# Substitutions in a nanobody directed at an archaeal ArsR family regulator

A glutamate on a helix, held against the nanobody's CDR2 loop by backbone hydrogen bonds, marks the site studied here. The target is an ArsR family transcriptional regulator from a Candidatus Bathyarchaeota archaeon. All complexes described are models, and all outcomes are predictions drawn from them rather than measurements.

Target sequence: MKLRLVASSILDILEREGAGEEEEIYKQIQRLHGDIDRRMFEELLMCLEIQGLIRVSDLSRDRRRIEPVRSEGWGSSSEI

Starting nanobody: QVQLVESGGGLVQAGGSLRLSCAASGLTISDYLMGWFRQAPGKEREFVAAIFQSVPPNYADSVKGRFTISRDNSKNTQYLQMNSLKPEDTAVYYCAARSIFSRSSSRGLEYWGQGTQVTVSS

Folding the sequences together gives this model.
């Protein structure tokens, strides 16, 4: 499994939809890539967040919202 | 109580190497994202490296190819091998841990060490 392709798919989903609930994005990613488990998905989201490509926020205790970061990008966030 | 203790910092000449260690207690490092951040005087803290359980490690572009993050789960310790050091690597280096599976309103609890000074002279 190529994790870079999975990361691109996450970003493509966010580009099309603007934002999404973590569970819905996970289900879409499982449909596209088949063999990603929850731990891998969570770790990949953390990679994208560290790189400043996504922002993750809580909708409720067990639900999270994921949105793309569209500012000057830079590969890392300098503006919060 | 969670504690992260950095060691291995010091003064080194440009081109030299150092190996930083971060010993953890009160948490099991395999359950956490473990990482290194650094802060130079007058600058904001910046990401250096992160190590995961299932995906490859991540590095800041400025250190890629020179720094290697690793861990030893049996010693509950992570490491940062720093090679080909440059004066611009001078900073206080911080060990950090973040929960992978947080269920709180924040994305996990963040724990930080007190930092270890790395000084690279020309």

Numbering runs sequentially along each chain and follows no antibody scheme. The glutamate is target E43, and its helix also presents a nonpolar patch of M46, C47 and I50, bordered by E49. In the starting design, binder L33, F47, F52, N58 and I100 cover this patch, while binder R98 and R107 form salt bridges with target E49. Each variant is made from, and compared with, the current lead, the best design up to that point.

## 1. R98->D and R107->Q

With R98->D and R107->Q in CDR3, the variant comes out behind the starting design in the prediction. Both arginines pair with target E49, and they also rest against target M46 and V56, respectively. The variant cannot be placed reliably on the target, plausibly because it removes both positive charges and brings an acid toward E49.

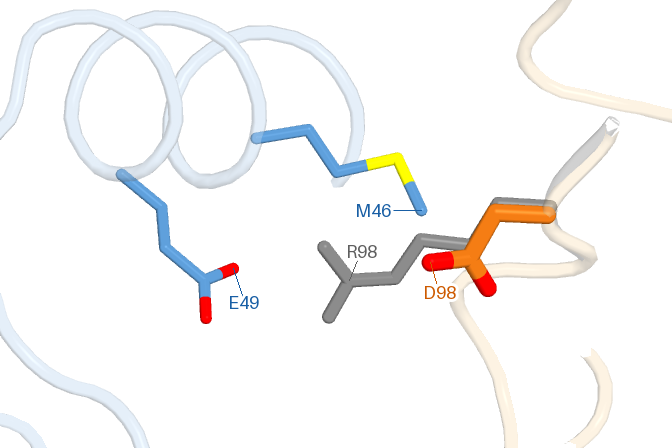
R98->D overlaid on the earlier pose, with the old side chain in gray, the new one in orange and target M46 and E49 in blue. Only one of the repeated predictions is pictured each time, with dashes for its possible hydrogen bonds; the discussion ignores those that don't recur across predictions.

## 2. S54->D, S104->G, S105->N and R107->G

The variant carrying S54->D, S104->G, S105->N and R107->G is expected to be a weaker binder. In the current lead, S54 contacts target M40 and E43, while S104 and S105 only graze target D58. No dependable pose emerges. An aspartate near target E43 and the loss of the R107 salt bridge are both possible causes.

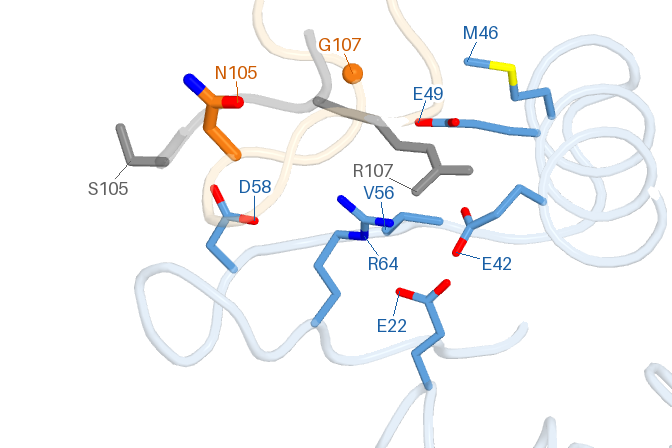
R107->G and S105->N overlaid on the earlier pose, with target residues including E49, V56, D58 and R64.

## 3. F52->E, F101->V, S102->T and S104->G

Together, F52->E, F101->V, S102->T and S104->G are predicted to destabilize the complex. Binder F52 lies against target E43, M46 and C47, F101 against target R39 and E42, and S102 makes a backbone hydrogen bond to target R64. The new contacts are uncertain, but removing both aromatic rings probably leaves the helix poorly covered.

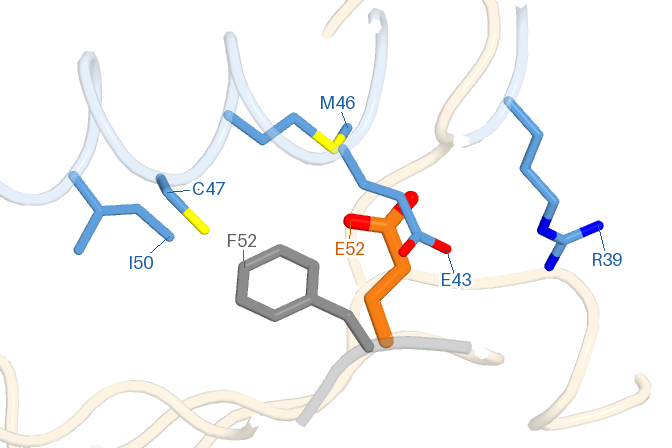
F52->E overlaid on the earlier pose, with target R39, E43, M46, C47 and I50.

## 4. F52->K and R107->I

Pairing F52->K with R107->I gives a variant that is inferior by the score, with no well-defined binding position. Lysine could in principle complement target E43, but it lacks the flat surface that phenylalanine offers to M46 and C47. Isoleucine also gives up the salt bridge to target E49, so either substitution may be responsible.

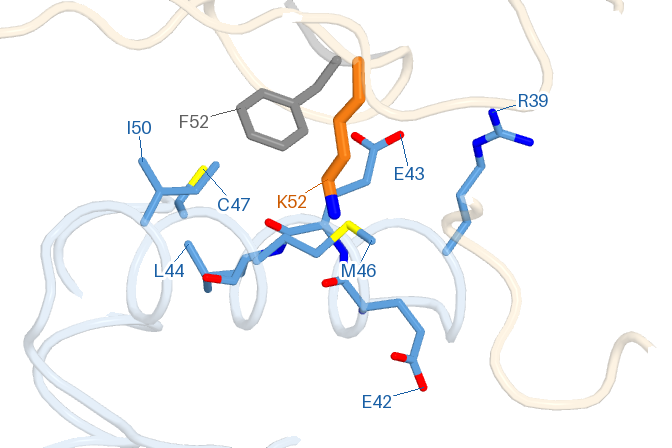
F52->K overlaid on the earlier pose, with target residues including E43, M46 and C47.

## 5. F52->D, Q53->N, S99->G and S104->G

The prediction puts the combination of F52->D, Q53->N, S99->G and S104->G behind the current lead. Aspartate replaces the ring beside target E43, and asparagine shortens a side chain that leans on target R39. The serines make only marginal contact, although glycines could loosen CDR3. Without a trustworthy pose, these effects cannot be separated.

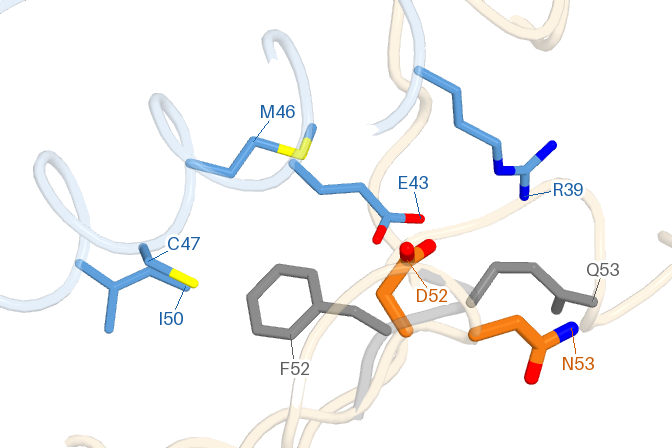
F52->D and Q53->N overlaid on the earlier pose, with target R39, E43, M46, C47 and I50.

## 6. S54->E

S54->E alone is predicted to destabilize the complex. The serine sits against target M40 and joins in the backbone hydrogen bonding between CDR2 and target E43. The variant has no reliable pose, but a reasonable inference is that a longer, negatively charged side chain is repelled so close to E43.

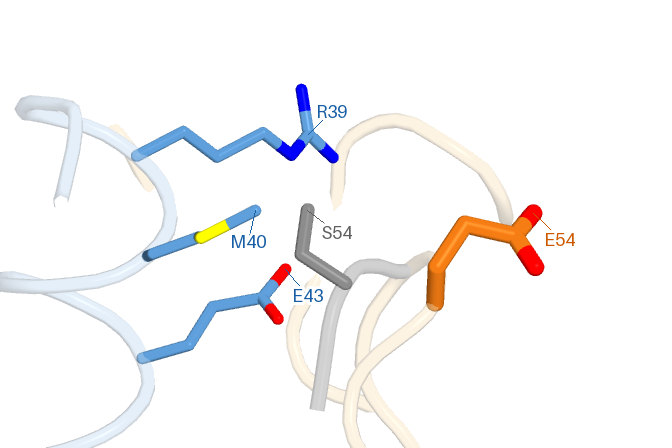
S54->E overlaid on the earlier pose, with target R39, M40 and E43.

## 7. S30->R and F101->L

S30->R in CDR1 and F101->L in CDR3 leave the prediction about level, and neither is kept. Position 30 retains its backbone hydrogen bond to target R39, an interaction that need not depend on the side chain. L101 only brushes R39, where phenylalanine lay against both R39 and E42, which suggests that this aromatic contact is dispensable.

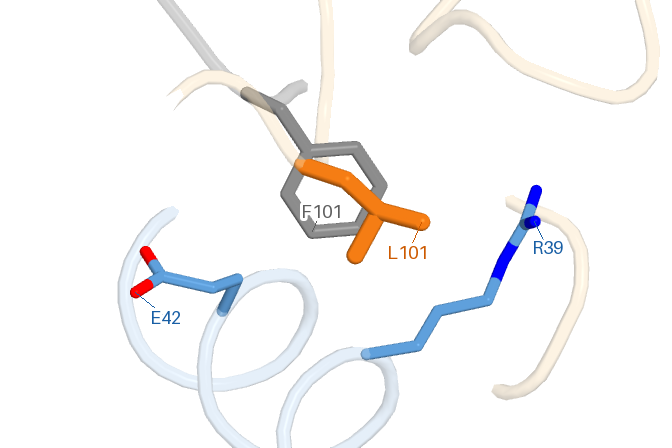
F101->L with target R39 and E42.

## 8. F52->E

On its own, F52->E yields what is expected to be a weaker binder, and the model finds no settled placement for it. This isolates a substitution from variant 3. Glutamate probably fits badly in two ways, giving up the ring's packing against target M46 and C47 and setting a negative charge beside target E43.

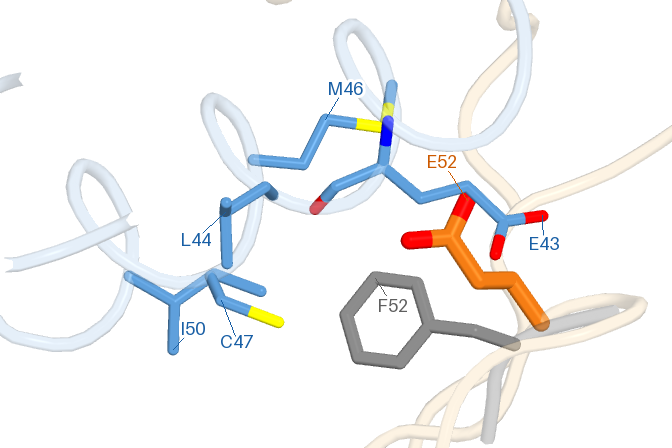
F52->E overlaid on the earlier pose, with target E43, L44, M46, C47 and I50.

## 9. I100->D and S104->Y

The variant with I100->D and S104->Y roughly ties with the current lead by the score and is not carried forward. Isoleucine's packing against target E43 and M46 gives way to an aspartate near the like-charged target E42, and Y104 finds no lasting contact.

The pose shifts, so that binder P56 reaches target L3 and binder F101 reaches target L45 and M46, while binder S30 loses its hydrogen bond to target R39. The added packing may offset the losses.

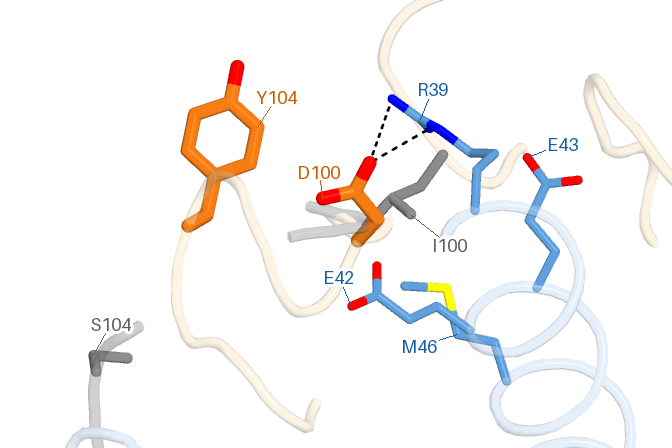
I100->D and S104->Y with target R39, E42, E43 and M46.

## 10. F52->W

F52->W comes out behind in the prediction. Tryptophan keeps the aromatic character of the side chain facing target E43, M46 and C47, yet the variant has no credible pose. Charge therefore cannot explain every result at this position, and the space may be too tight for a ring larger than phenylalanine's.

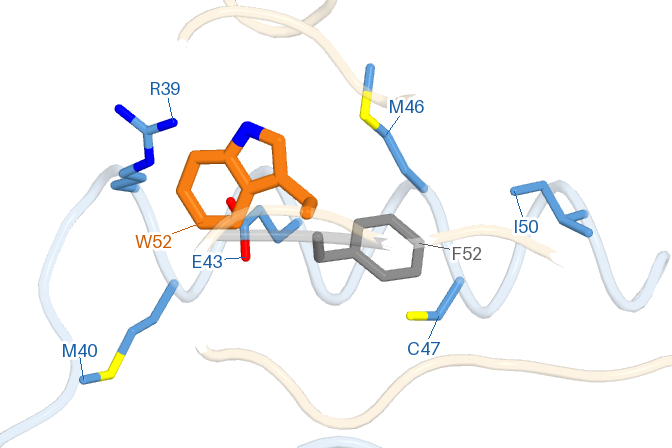
F52->W overlaid on the earlier pose, with target residues including E43, M46, C47 and I50.

## 11. R98->E

The charge reversal R98->E is inferior by the score. Arginine lies along target M46 and pairs with target E49, whereas glutamate would present E49 with its own charge. The variant's contacts are unresolved, but such repulsion would also fit the result with aspartate in variant 1.

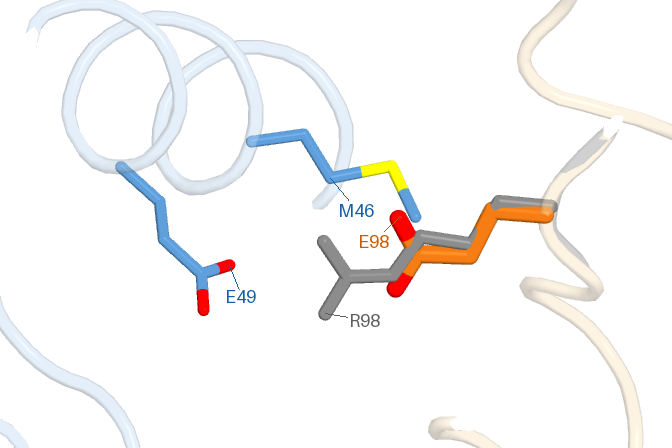
R98->E overlaid on the earlier pose, with target M46 and E49.

## 12. N58->L

N58->L in CDR2 is predicted to stabilize the complex, and this variant becomes the current lead. Asparagine touches only target C47, while leucine extends across C47, I50 and Q51. Binder P56 also gains contact with target L3. The likely benefit is that a nonpolar side chain covers this end of the patch without burying a polar amide.

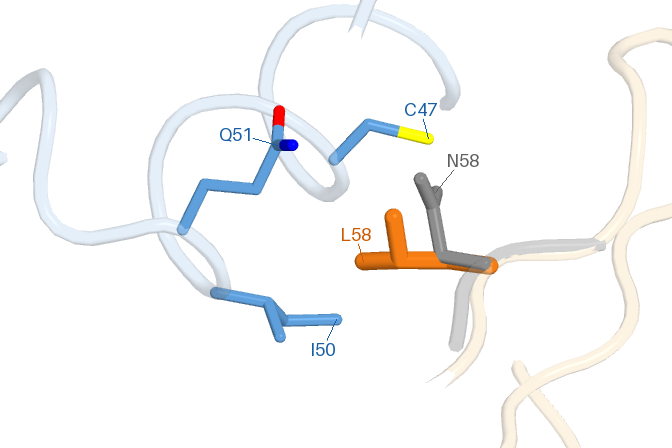
N58->L with target C47, I50 and Q51.

## 13. L58->I

With L58->I, the variant is expected to bind about as well as the current lead, so leucine stays. Isoleucine still covers target C47 and I50 but misses Q51, and binder P56 loses its contact with target L3. Nonpolar coverage of C47 and I50 thus appears to matter more than either lost contact.

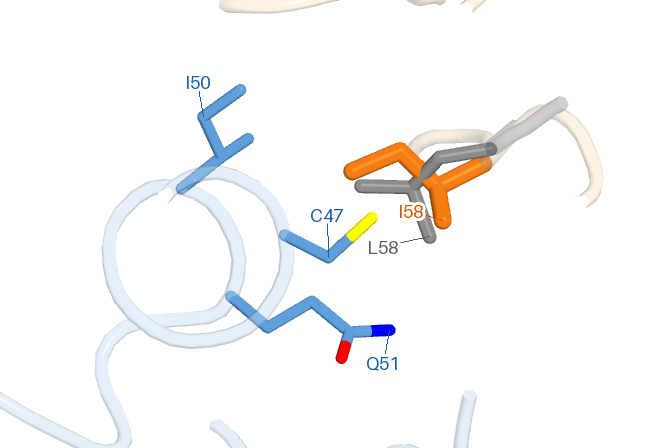
L58->I with target C47, I50 and Q51.

## 14. F52->E

Made in the presence of L58, F52->E again falls behind in the prediction. The phenylalanine in this lead rests on target E43 and C47, and its replacement leaves the binder without a dependable pose. Better packing at position 58 apparently cannot compensate for exchanging this ring for an acid.

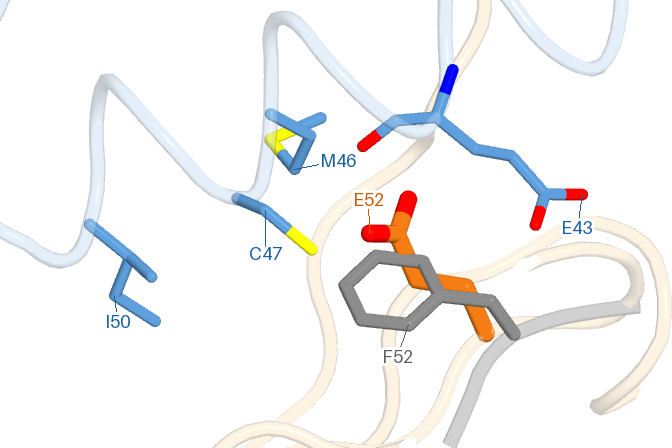
F52->E with target E43, M46, C47 and I50.

## 15. L109->F

L109->F in CDR3 is superior by the score and joins the current lead. Leucine has no consistent contact with the target, and phenylalanine just reaches target I50. Meanwhile, binder R103 loses its salt bridges with target E22 and E42 and its packing against target R64. These contact changes do not account for the gain.

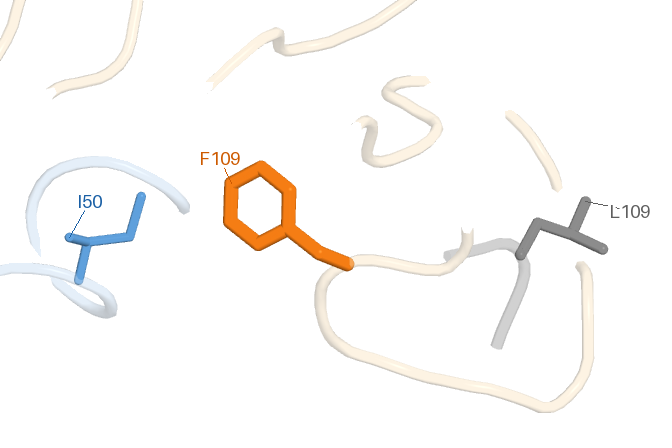
L109->F with target I50, the earlier binder overlaid on the new pose.

## 16. D31->Q, Q53->K, R98->W and S106->P

The variant combining D31->Q, Q53->K, R98->W and S106->P is expected to be a stronger binder, and all four are carried forward. W98 trades the salt bridge for packing across target M46, E49 and I50. K53 keeps glutamine's contacts with target R39 and E43, despite sharing the charge of R39. Neither Q31 nor P106 steadily touches the target.

Elsewhere, binder V55, R103 and F109 gain packing against target M40, R64 and I50, respectively, while binder S54 loses it against M40 and I100 against E43. Tryptophan's broad coverage of the patch is a plausible source of the gain, but no variant isolates it.

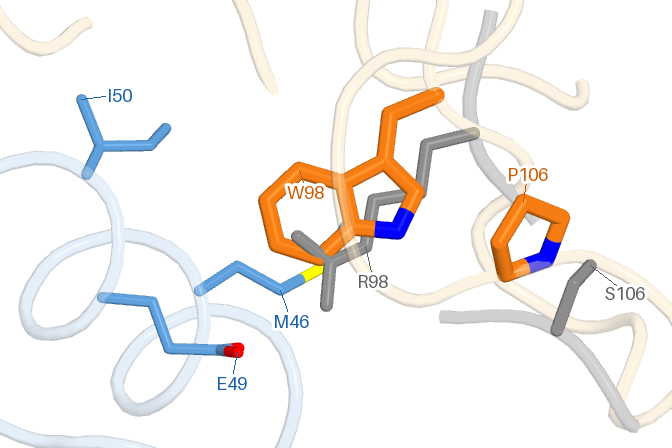
R98->W and S106->P with target M46, E49 and I50.

## 17. L33->V and I100->L

L33->V in CDR1 and I100->L in CDR3 come out ahead in the prediction, giving a new current lead. The smaller valine maintains contact with target M46, and L100 reaches both E43 and M46, where isoleucine in the preceding lead meets only M46. The pair may improve the fit around the methionine, although their separate contributions are unknown.

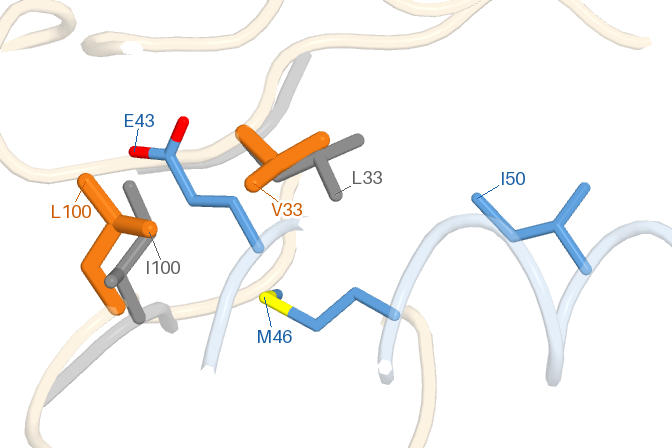
I100->L and L33->V with target E43, M46 and I50.

## 18. V33->I and F109->Y

V33->I with F109->Y is predicted to destabilize the complex severely, and both are discarded. I33 still touches target M46, but Y109 loses phenylalanine's contact with target I50. Binder W98 no longer lies against target E49, and the salt bridges from binder R107 to E49 and from binder R103 to target E22, both present in the current lead, disappear. A hydroxyl at the nonpolar patch or added bulk at position 33 may displace CDR3.

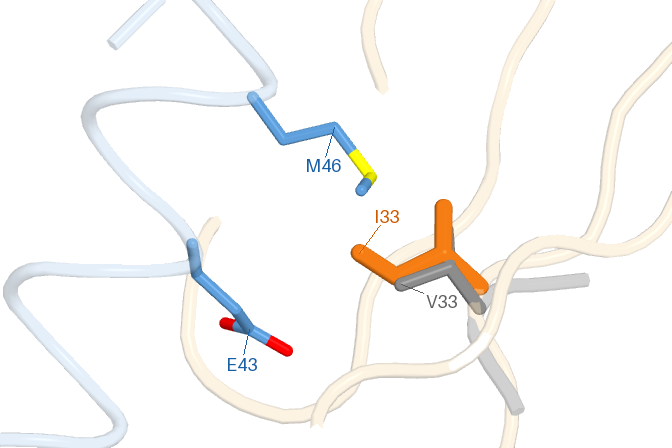
V33->I with target E43 and M46.

## The resulting design and the preferences of the site

Variant 17 is the best overall, coming out far ahead of the starting design in the prediction, with a confidently modeled interface. It carries D31->Q, L33->V, Q53->K, N58->L, R98->W, I100->L, S106->P and L109->F.

Final nanobody: QVQLVESGGGLVQAGGSLRLSCAASGLTISQYVMGWFRQAPGKEREFVAAIFKSVPPLYADSVKGRFTISRDNSKNTQYLQMNSLKPEDTAVYYCAAWSLFSRSSPRGFEYWGQGTQVTVSS

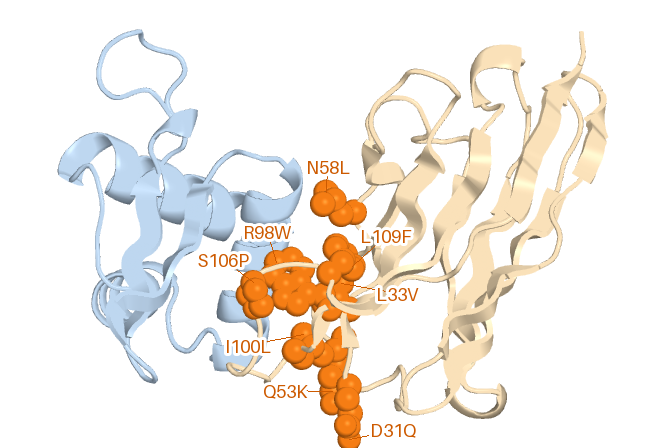
The whole final complex, with the target in pale blue, the binder in pale orange and side chains that differ from the start as orange spheres.

The predictions favor a binder that covers target M46, C47 and I50 with well-fitted nonpolar side chains. The clearest evidence, from single substitutions, supports phenylalanine at binder positions 52 and 109 and leucine or isoleucine at 58. W98, V33 and L100 are favored as parts of combinations and, with framework F47, complete the coverage.

Polar contacts border this core. Binder residues 53 to 55 keep their backbone hydrogen bonds to target E43, with V55 also nestled against target L3, M40 and L44. Binder R107 pairs with target E49 and R103 with target E22. Every variant lacking R107 falls behind, although each also carries other substitutions.

The predictions disfavor acids at binder positions 52, 54 and 98, which lie near target E43 or E49, and the larger tryptophan at 52. Lysine at 52 is suspect, though tested only in combination, and I33 together with Y109 is strongly disfavored. The modeled site prefers snug nonpolar packing at its center, with the binder's negative charges kept away from E43 and E49.